The target was an archaeal ParB/Sulfiredoxin domain-containing protein, or possibly one domain of it. Its binding site was largely helical, with hydrophobic side chains lying among lysines and glutamates, and the binder was a 113-residue nanobody.

Target sequence: MKDLKLETKILFLNELKSHEQVEKNRLEALTKEIKEDGILKKAIAVDAKNLIIIDGHHRVEALKILGYKKVPVCLFNYNSPLIEIYSFDGGKGISKEEVIKAALAGRKFPPRTTKHMVRLDNGSLVHISELEDNVNIPLENLL

Starting nanobody: QVQLQESGGGLVQAGGSLRLSCAASGNISDILYIGWYRQAPGKEREFVAAILFLGLTNYADSVKGRFTISRDNAKNTVYLQMNSLKPEDTAVYYCASDGGEYWGQGTQVTVSS

Backbone model:
């Protein structure tokens, strides 16, 4: 776990690269929720090396729509074997190399293509979003 | 591929009104939202307003109550109605899809005192 999750910091949205499309209905609902909250509750998960969004595509787009320029990010060592990618439909898996290649080429997978899971020390498997820091940052700090 | 074209800019006296249009063409069914942005000389580009696929709108505090964003789906056009214009609103206005994936060329708005 120690070498997996590196640090949490604020980055500009335009530094990040997407690898997955967002869903229109979820985006609109989340945008309304964040606006009403006045805070962003959790940092998003980002690959430290290439600044590729691992989890948080909808939060990134919602912040853009709300006119903000920054987002709190948890940086992860994406090459760690503790990060595993699953698919919902049981087809051929998407590798981390394929995610990196797509993101760097400006290509995005369909929604719900990549499910990033983390193998904990106790052997259990959790979605990477469970490792995102609770930051509860006021939106005014993301201008 | 999406193409965006702004129109409707011009010179107007303070207190006046203008309506900007953003006509979208190409593969527009993939657009999540259209936003208006503006850039005054020597300043960073700033968010003005956005309209999402299902109709949710958002406005910068500086324009709220004066500007109205709307969409005509039959014409694939997004409008920015700008009322009670101030000299501070002078800028090049850009429309963009999905936070800057595609940009228009910009239209100048100049508000004289």
């Amino acid at each position: 776990m120690k070498d997996l999750k590196l640090e949490t910091k604020i980055l500009f949205l335009n530094e990040l690269k997407s690898h997955e499309q967002v869903e229109k209905n979820r985006l609109e609902a989340l945008t309304k929720e964040i606006k009403e909250d006045g805070i962003l509750k959790k940092a998003i998960a980002v690959d430290a090396k290439n600044l590729i969004i691992i989890d948080g595509h909808h939060r990134v787009e919602a912040l853009k729509i709300l006119g903000y320029k920054k987002v709190p990010v948890c940086l992860f060592n994406y090459n760690s074997p503790l990060i595993e990618i699953y698919s919902f439909d049981g087809g051929k898996g998407i590798s981390k190399e394929e995610v990196i290649k797509a993101a760097l080429a400006g290509r995005k997978f369909p929604p719900r293509t990549t499910k990033h899971m983390v193998r904990l020390d106790n052997g259990s498997l959790v979605h990477i979003s469970e490792l995102e820091d609770n930051v509860n940052i006021p939106l005014e700090n993301l201008l | 591929q999406v193409q965006l074209q702004e129109s409707g800019g011009g010179l107007v006296q303070a207190g006046g009104s203008l309506r900007l249009s953003c006509a979208a063409s190409g593969n527009i069914s993939d657009i999540l939202y259209i936003g208006w942005y503006r850039q005054a000389p020597g300043k960073e580009r700033e968010f003005v307003a956005a309209i999402l696929f299902l109709g949710l709108t958002n406005y910068a505090d500086s324009v709220k109550g004066r500007f109205t964003i709307s969409r005509d789906n039959a014409k694939n056009t997004v409008y920015l109605q700008m009322n009670s214009l101030k000299p501070e609103d002078t800028a090049v206005y850009y429309c963009a899809s999905d936070g800057g994936e595609y940009w228009g060329q910009g239209t100048q708005v100049t508000v004289s005192s």

All structures and outcomes described here were computed, and none was measured. Numbering runs sequentially along each chain rather than by an antibody scheme. Each variant was made from, and compared with, the best nanobody so far, called the incumbent.

The first variant combined F53W in CDR2 with G99Q in CDR3. F53 had rested against target K24, while G99 had grazed target K64. Predicted binding was weaker, and the starting design remained the incumbent. W53 still lay against K24 and Q99 only brushed target E61 and K108, so the added bulk seemed to offer little.

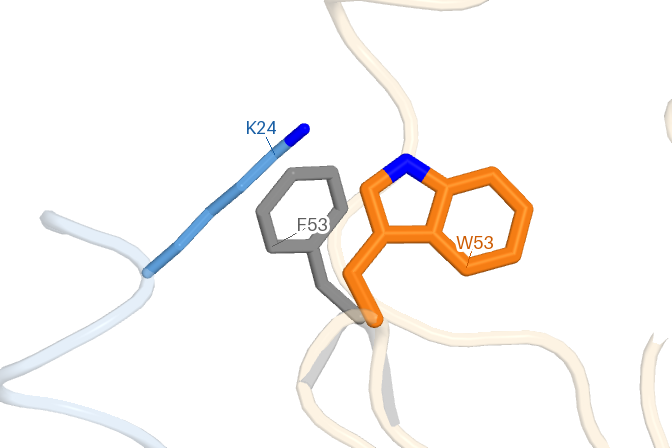
F53W beside target K24, with the old side chain gray, the new one orange and the target blue. In every panel, a dashed line is a polar contact in that particular model; only those that persist from model to model count as bonds in the text.

Next came L52N and G99W. L52, in CDR2, had packed against target E28 and I65, whereas G99 was peripheral. This variant was expected to be a much weaker binder and could not be placed reliably on the target. Lost hydrophobic packing or crowding by tryptophan could have been responsible.

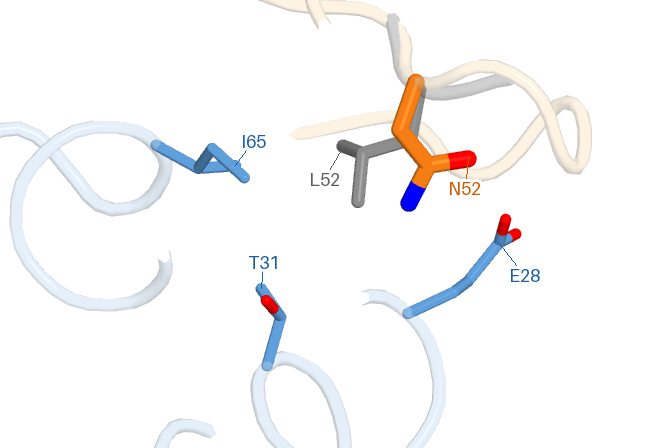
L52N with target E28, T31 and I65.

A50V and N58D both altered CDR2. A50 had lightly touched target I65, while N58 had hydrogen-bonded to target K35 and the I65 backbone and leaned on L66. Predicted binding was essentially unchanged, so the incumbent stayed. D58 formed a salt bridge with K35, and V50 added little. The gain may have been offset in the framework, where E44 lost its salt bridge to target K69 and F47 left target I65 and G67.

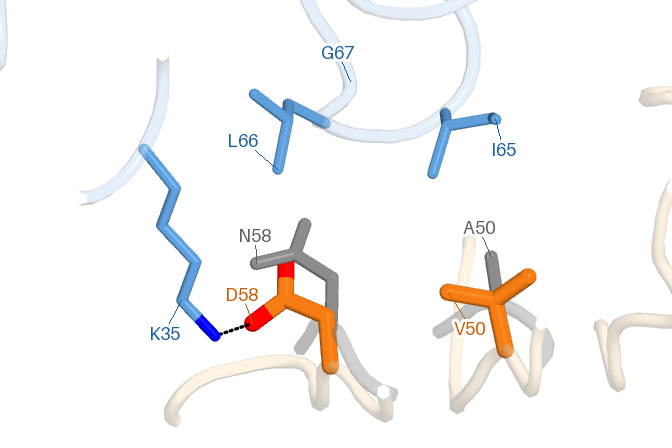
N58D and A50V with target K35, I65, L66 and G67.

Y33R replaced a CDR1 tyrosine that hydrogen-bonded to target E61 and covered I65, while L52G removed the leucine against target E28 and I65. Predicted binding was far weaker, and no dependable complex emerged. Arginine might in principle have paired with E61, but taking two packing partners from I65 probably cost too much.

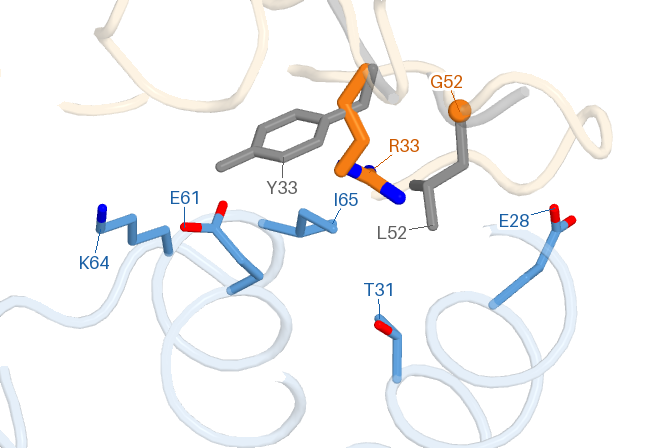
Y33R and L52G with target E28, E61 and I65.

I31Y and G99D changed residues that only skimmed target K24 and K64, respectively. The result was expected to be a much weaker binder. Its placement was uncertain, and the faint original contacts did not explain so large an effect.

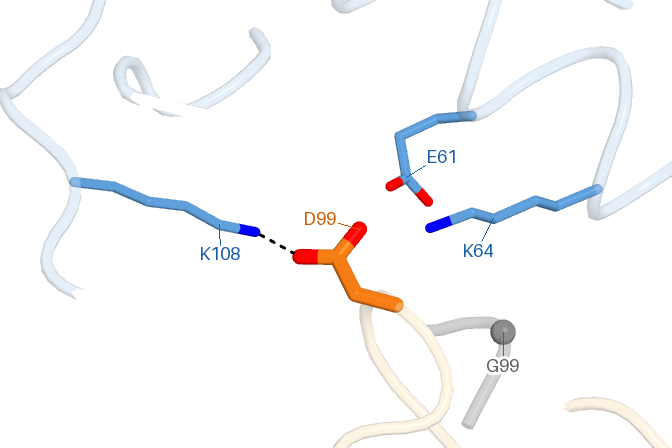
G99D with target E61, K64 and K108.

The next variant carried S29D, L54G and D98N. The S29 backbone had hydrogen-bonded to target K24, L54 had packed against target N25 and E28 with a backbone hydrogen bond to the latter, and D98 had grazed target E61. Predicted binding was stronger, and this became the incumbent. Both backbone bonds survived, the leucine packing disappeared, and N98 stayed marginal. Aspartate may have suited the nearby lysine, or glycine may have relaxed the loop, but no substitution could be credited alone.

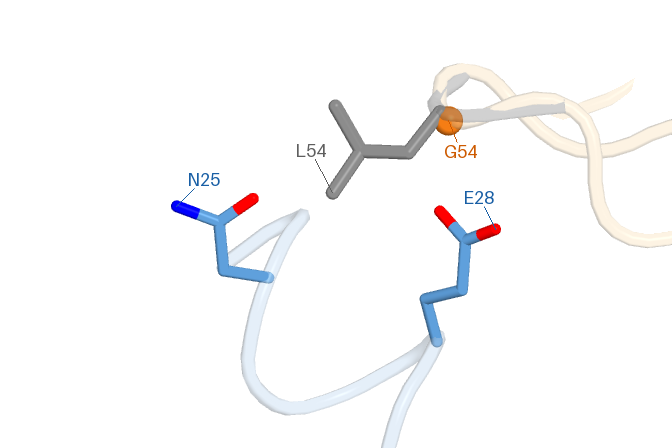
L54G with target N25 and E28.

L32K, G55N and N58Q followed. L32 had sat against target V22, K24 and L27, G55 had brushed target E28, and N58 had hydrogen-bonded to target K35 and the backbones of I65 and L66. Predicted binding became much weaker, with no trustworthy arrangement of the chains. One plausible cause was the positive charge placed in a partly hydrophobic patch beside K24.

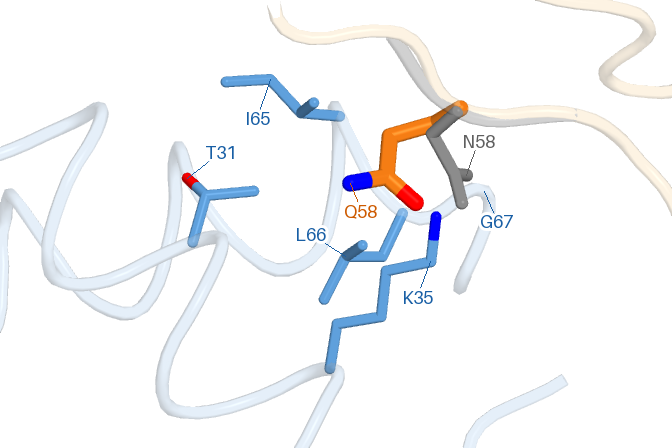
N58Q with target K35, I65 and L66.

G54H and N58M replaced the glycine whose backbone bonded to target E28 and the asparagine that reached target K35, I65 and L66. The pair was expected to give a far weaker binder. Without a reliable structure, strain at position 54 could not be distinguished from a poor fit at 58.

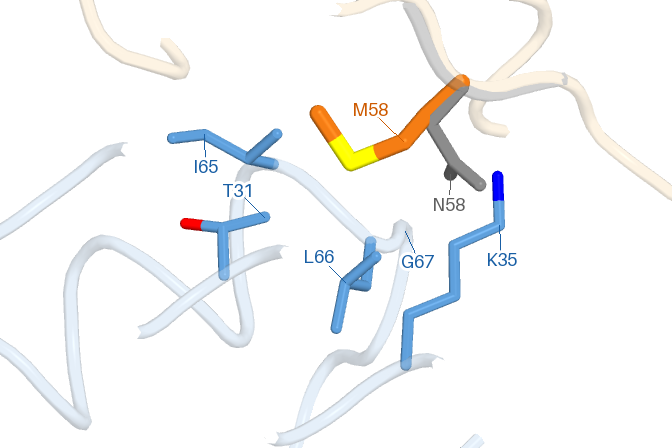
N58M with target T31, K35 and L66.

L52F enlarged the side chain lying against target E28, T31 and I65, while N58L removed the amide that bonded to target K35, I65 and L66. Predicted binding was stronger, and both substitutions were carried forward. F52 kept the same partners, and L58 settled against target T31, K32 and K35, whose lysines offer hydrocarbon stems as well as charges. In the framework, Y37 gained packing and a hydrogen bond to the target I65 backbone, and F47 reached target L66. These gains apparently outweighed several losses, including the bond from Y33 to target E61.

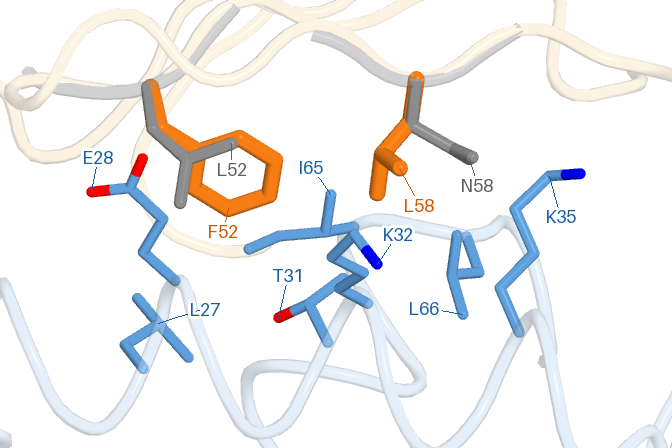
N58L and L52F with target E28, T31, K32, K35 and I65.

In CDR1, L32Y and Y33A were tried together. By then L32 touched target K24 and L27, and Y33 only packed against target I65. Expected to be a stronger binder, this variant took over as the incumbent. Y32 spanned target V22, K24, L27, E61 and I65 and hydrogen-bonded to E61, while A33 still met I65. Tyrosine suited this mixed surface with its ring and hydroxyl, and the smaller neighbor may have made room for it.

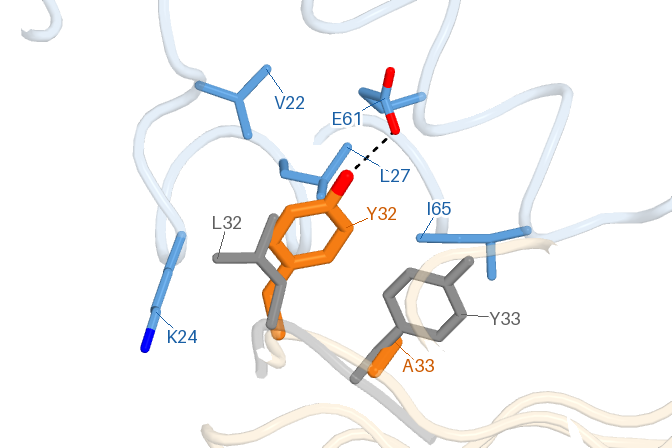
L32Y and Y33A with target V22, K24, L27, E61 and I65.

D29T and F53M changed two partners of target K24, one bonding through its backbone and the other packing with its ring. Predicted binding held about level, and neither substitution was kept. T29 preserved the hydrogen bond while M53 made no persistent contact, suggesting that the ring at 53 contributed little.

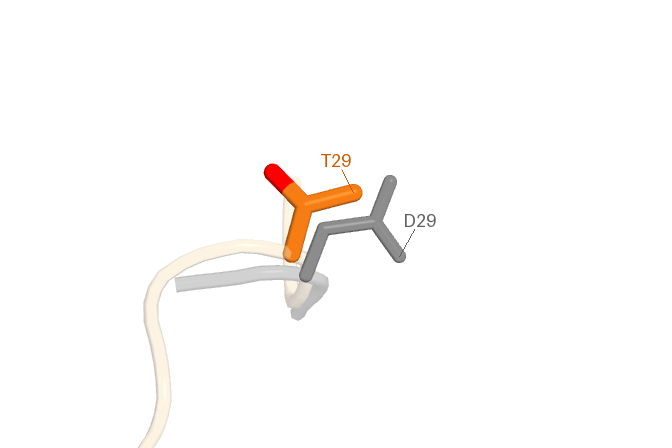
D29T, with no target residue near enough to be drawn.

D29S, F52L and L58N restored three starting residues. D29 had bonded to target K24, F52 had covered target E28, T31 and I65, and L58 had lain along target T31, K32 and K35. Predicted binding was weaker. S29 and L52 kept those partners, and N58 contacted target K35 and L66, but Y37 lost target I65 and Y59 lost its backbone bond to target K35. This supported the idea that F52 and L58 together helped other nanobody residues engage.

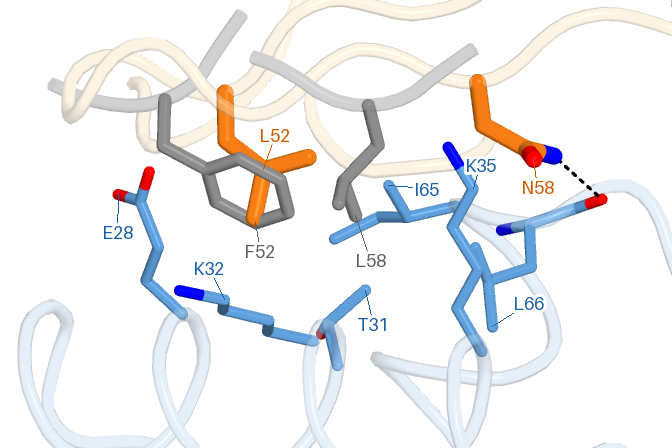
F52L and L58N with target T31, K35, I65 and L66.

Y32L removed the tyrosine stretching from target V22 to I65, and L56F replaced a CDR2 leucine that packed against target E28 and K32 and bonded to E28 through its backbone. The variant was expected to be a weaker binder. L32 fell short of target E61 and I65, while F56 retained the packing without the hydrogen bond. Either loss could have mattered.

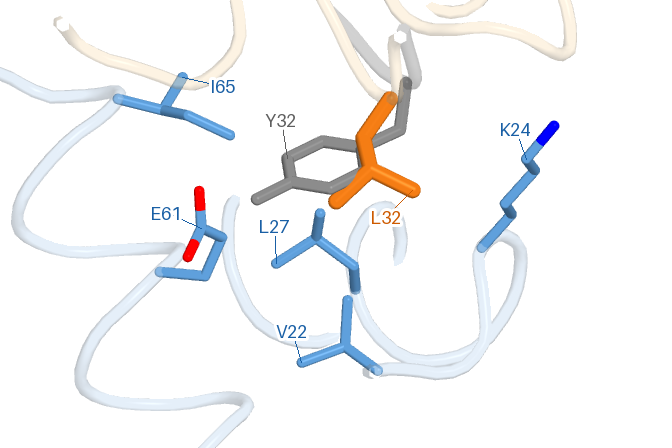
Y32L with target V22, K24, L27, E61 and I65.

D29V and I31Y both lay near target K24, which D29 hydrogen-bonded and I31 scarcely reached. Little changed in predicted binding, and the incumbent stood. V29 kept the backbone bond, while Y32 traded its contacts with target E61 and I65 for a hydrogen bond to the target V22 backbone. Tolerance of I31Y here hinted that G99D had caused the trouble in their earlier pairing, although the surrounding sequence differed.

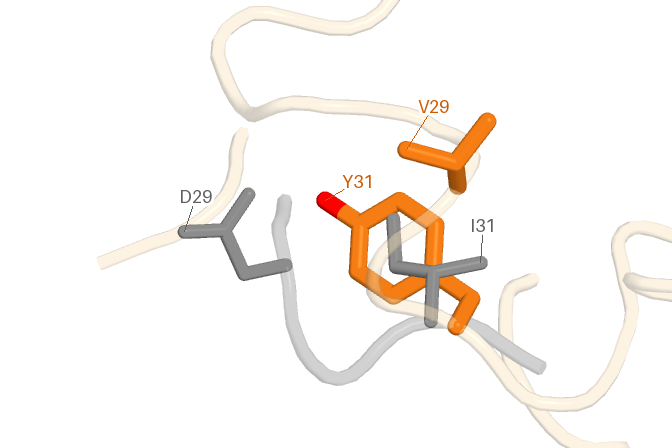
D29V and I31Y, with no target residue close enough to show.

A50Y enlarged an alanine at the edge of target I65, and F53E put a charge in place of the ring against target K24. Predicted binding was weaker. Y50 did pack against I65, and E53 formed a salt bridge with K24, but Y32 and A33 lost I65, and D29 lost its bond to K24. The new contacts seemed to displace more useful ones.

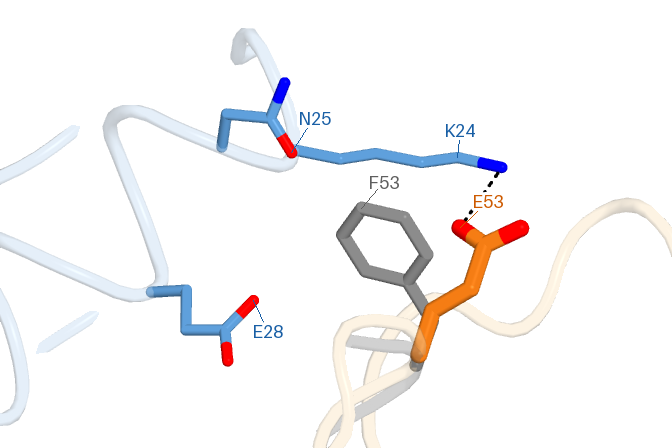
F53E with target K24, N25 and E28.

G54I, L56W and G99A all added bulk. G54 had grazed target E28, L56 had engaged target E28 and K32, and G99 had skimmed target K64 and I65. A much weaker binder was expected, and its position on the target was unresolved. The loops may have needed glycine's flexibility, or tryptophan may not have fitted.

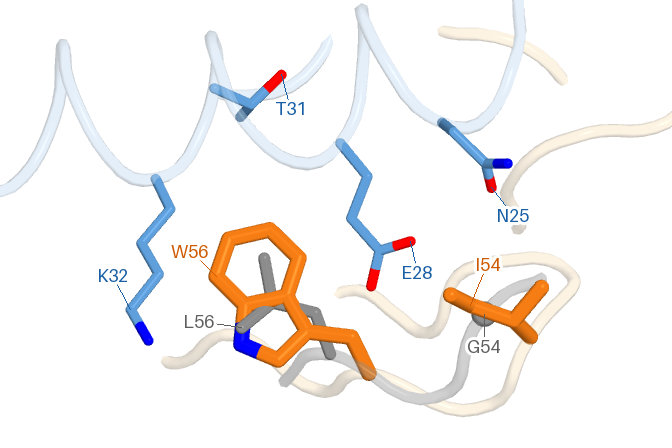
L56W and G54I with target N25, E28, T31 and K32.

Y32T, A33P and L56P replaced the tyrosine bonded to target E61, the alanine against target I65 and the leucine on target E28 and K32. Predicted binding was far weaker. Although P33 packed against target L27 and I65, T32 only brushed target K24. P56 still touched E28 but lost K32 and the backbone hydrogen bond, as might follow from proline's lack of an amide hydrogen. Losses in both loops probably contributed.

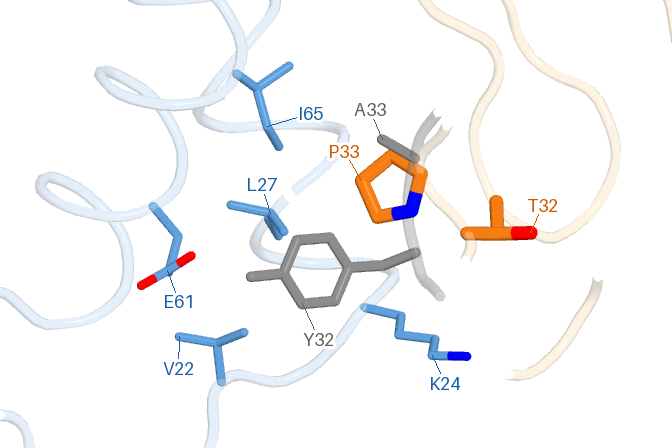
Y32T and A33P with target V22, K24, L27, E61 and I65.

The best design overall carried S29D, L32Y, Y33A, L52F, L54G, N58L and D98N. It had a confidently modelled interface and was expected to be a far stronger binder than the starting nanobody.

Final nanobody: QVQLQESGGGLVQAGGSLRLSCAASGNIDDIYAIGWYRQAPGKEREFVAAIFFGGLTLYADSVKGRFTISRDNAKNTVYLQMNSLKPEDTAVYYCASNGGEYWGQGTQVTVSS

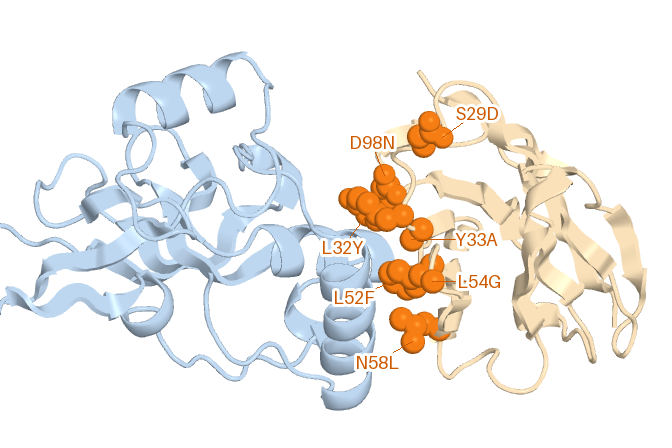
The final complex, with the target pale blue, the nanobody pale orange and side chains that differ from the start as orange spheres.

The predictions favored a binder that surrounded target I65 with aromatic side chains and laid hydrophobic ones along the helix from target E28 to K35. In CDR1, that meant tyrosine at 32 paired with a small alanine at 33. In CDR2, it meant phenylalanine at 52 together with leucine at 58, plus leucine at 56 with its backbone bond to target E28. Framework Y37 and F47 completed the packing, while nanobody E44 and D61 formed salt bridges to target K69 and K35, respectively. Position 29 bonded through its backbone and accepted varied side chains, and position 53 tolerated methionine.

The predictions disfavored variants that replaced the glycines at 54 or 99, put asparagine or glycine at 52, shrank or charged position 32, or brought an aromatic residue or proline to 56. Because substitutions always came in groups, these cautions remained inferences about single positions. Neither variant that added a salt bridge had stronger predicted binding, and both lost contacts elsewhere, so a new charge pair had to be weighed against the interface it disturbed.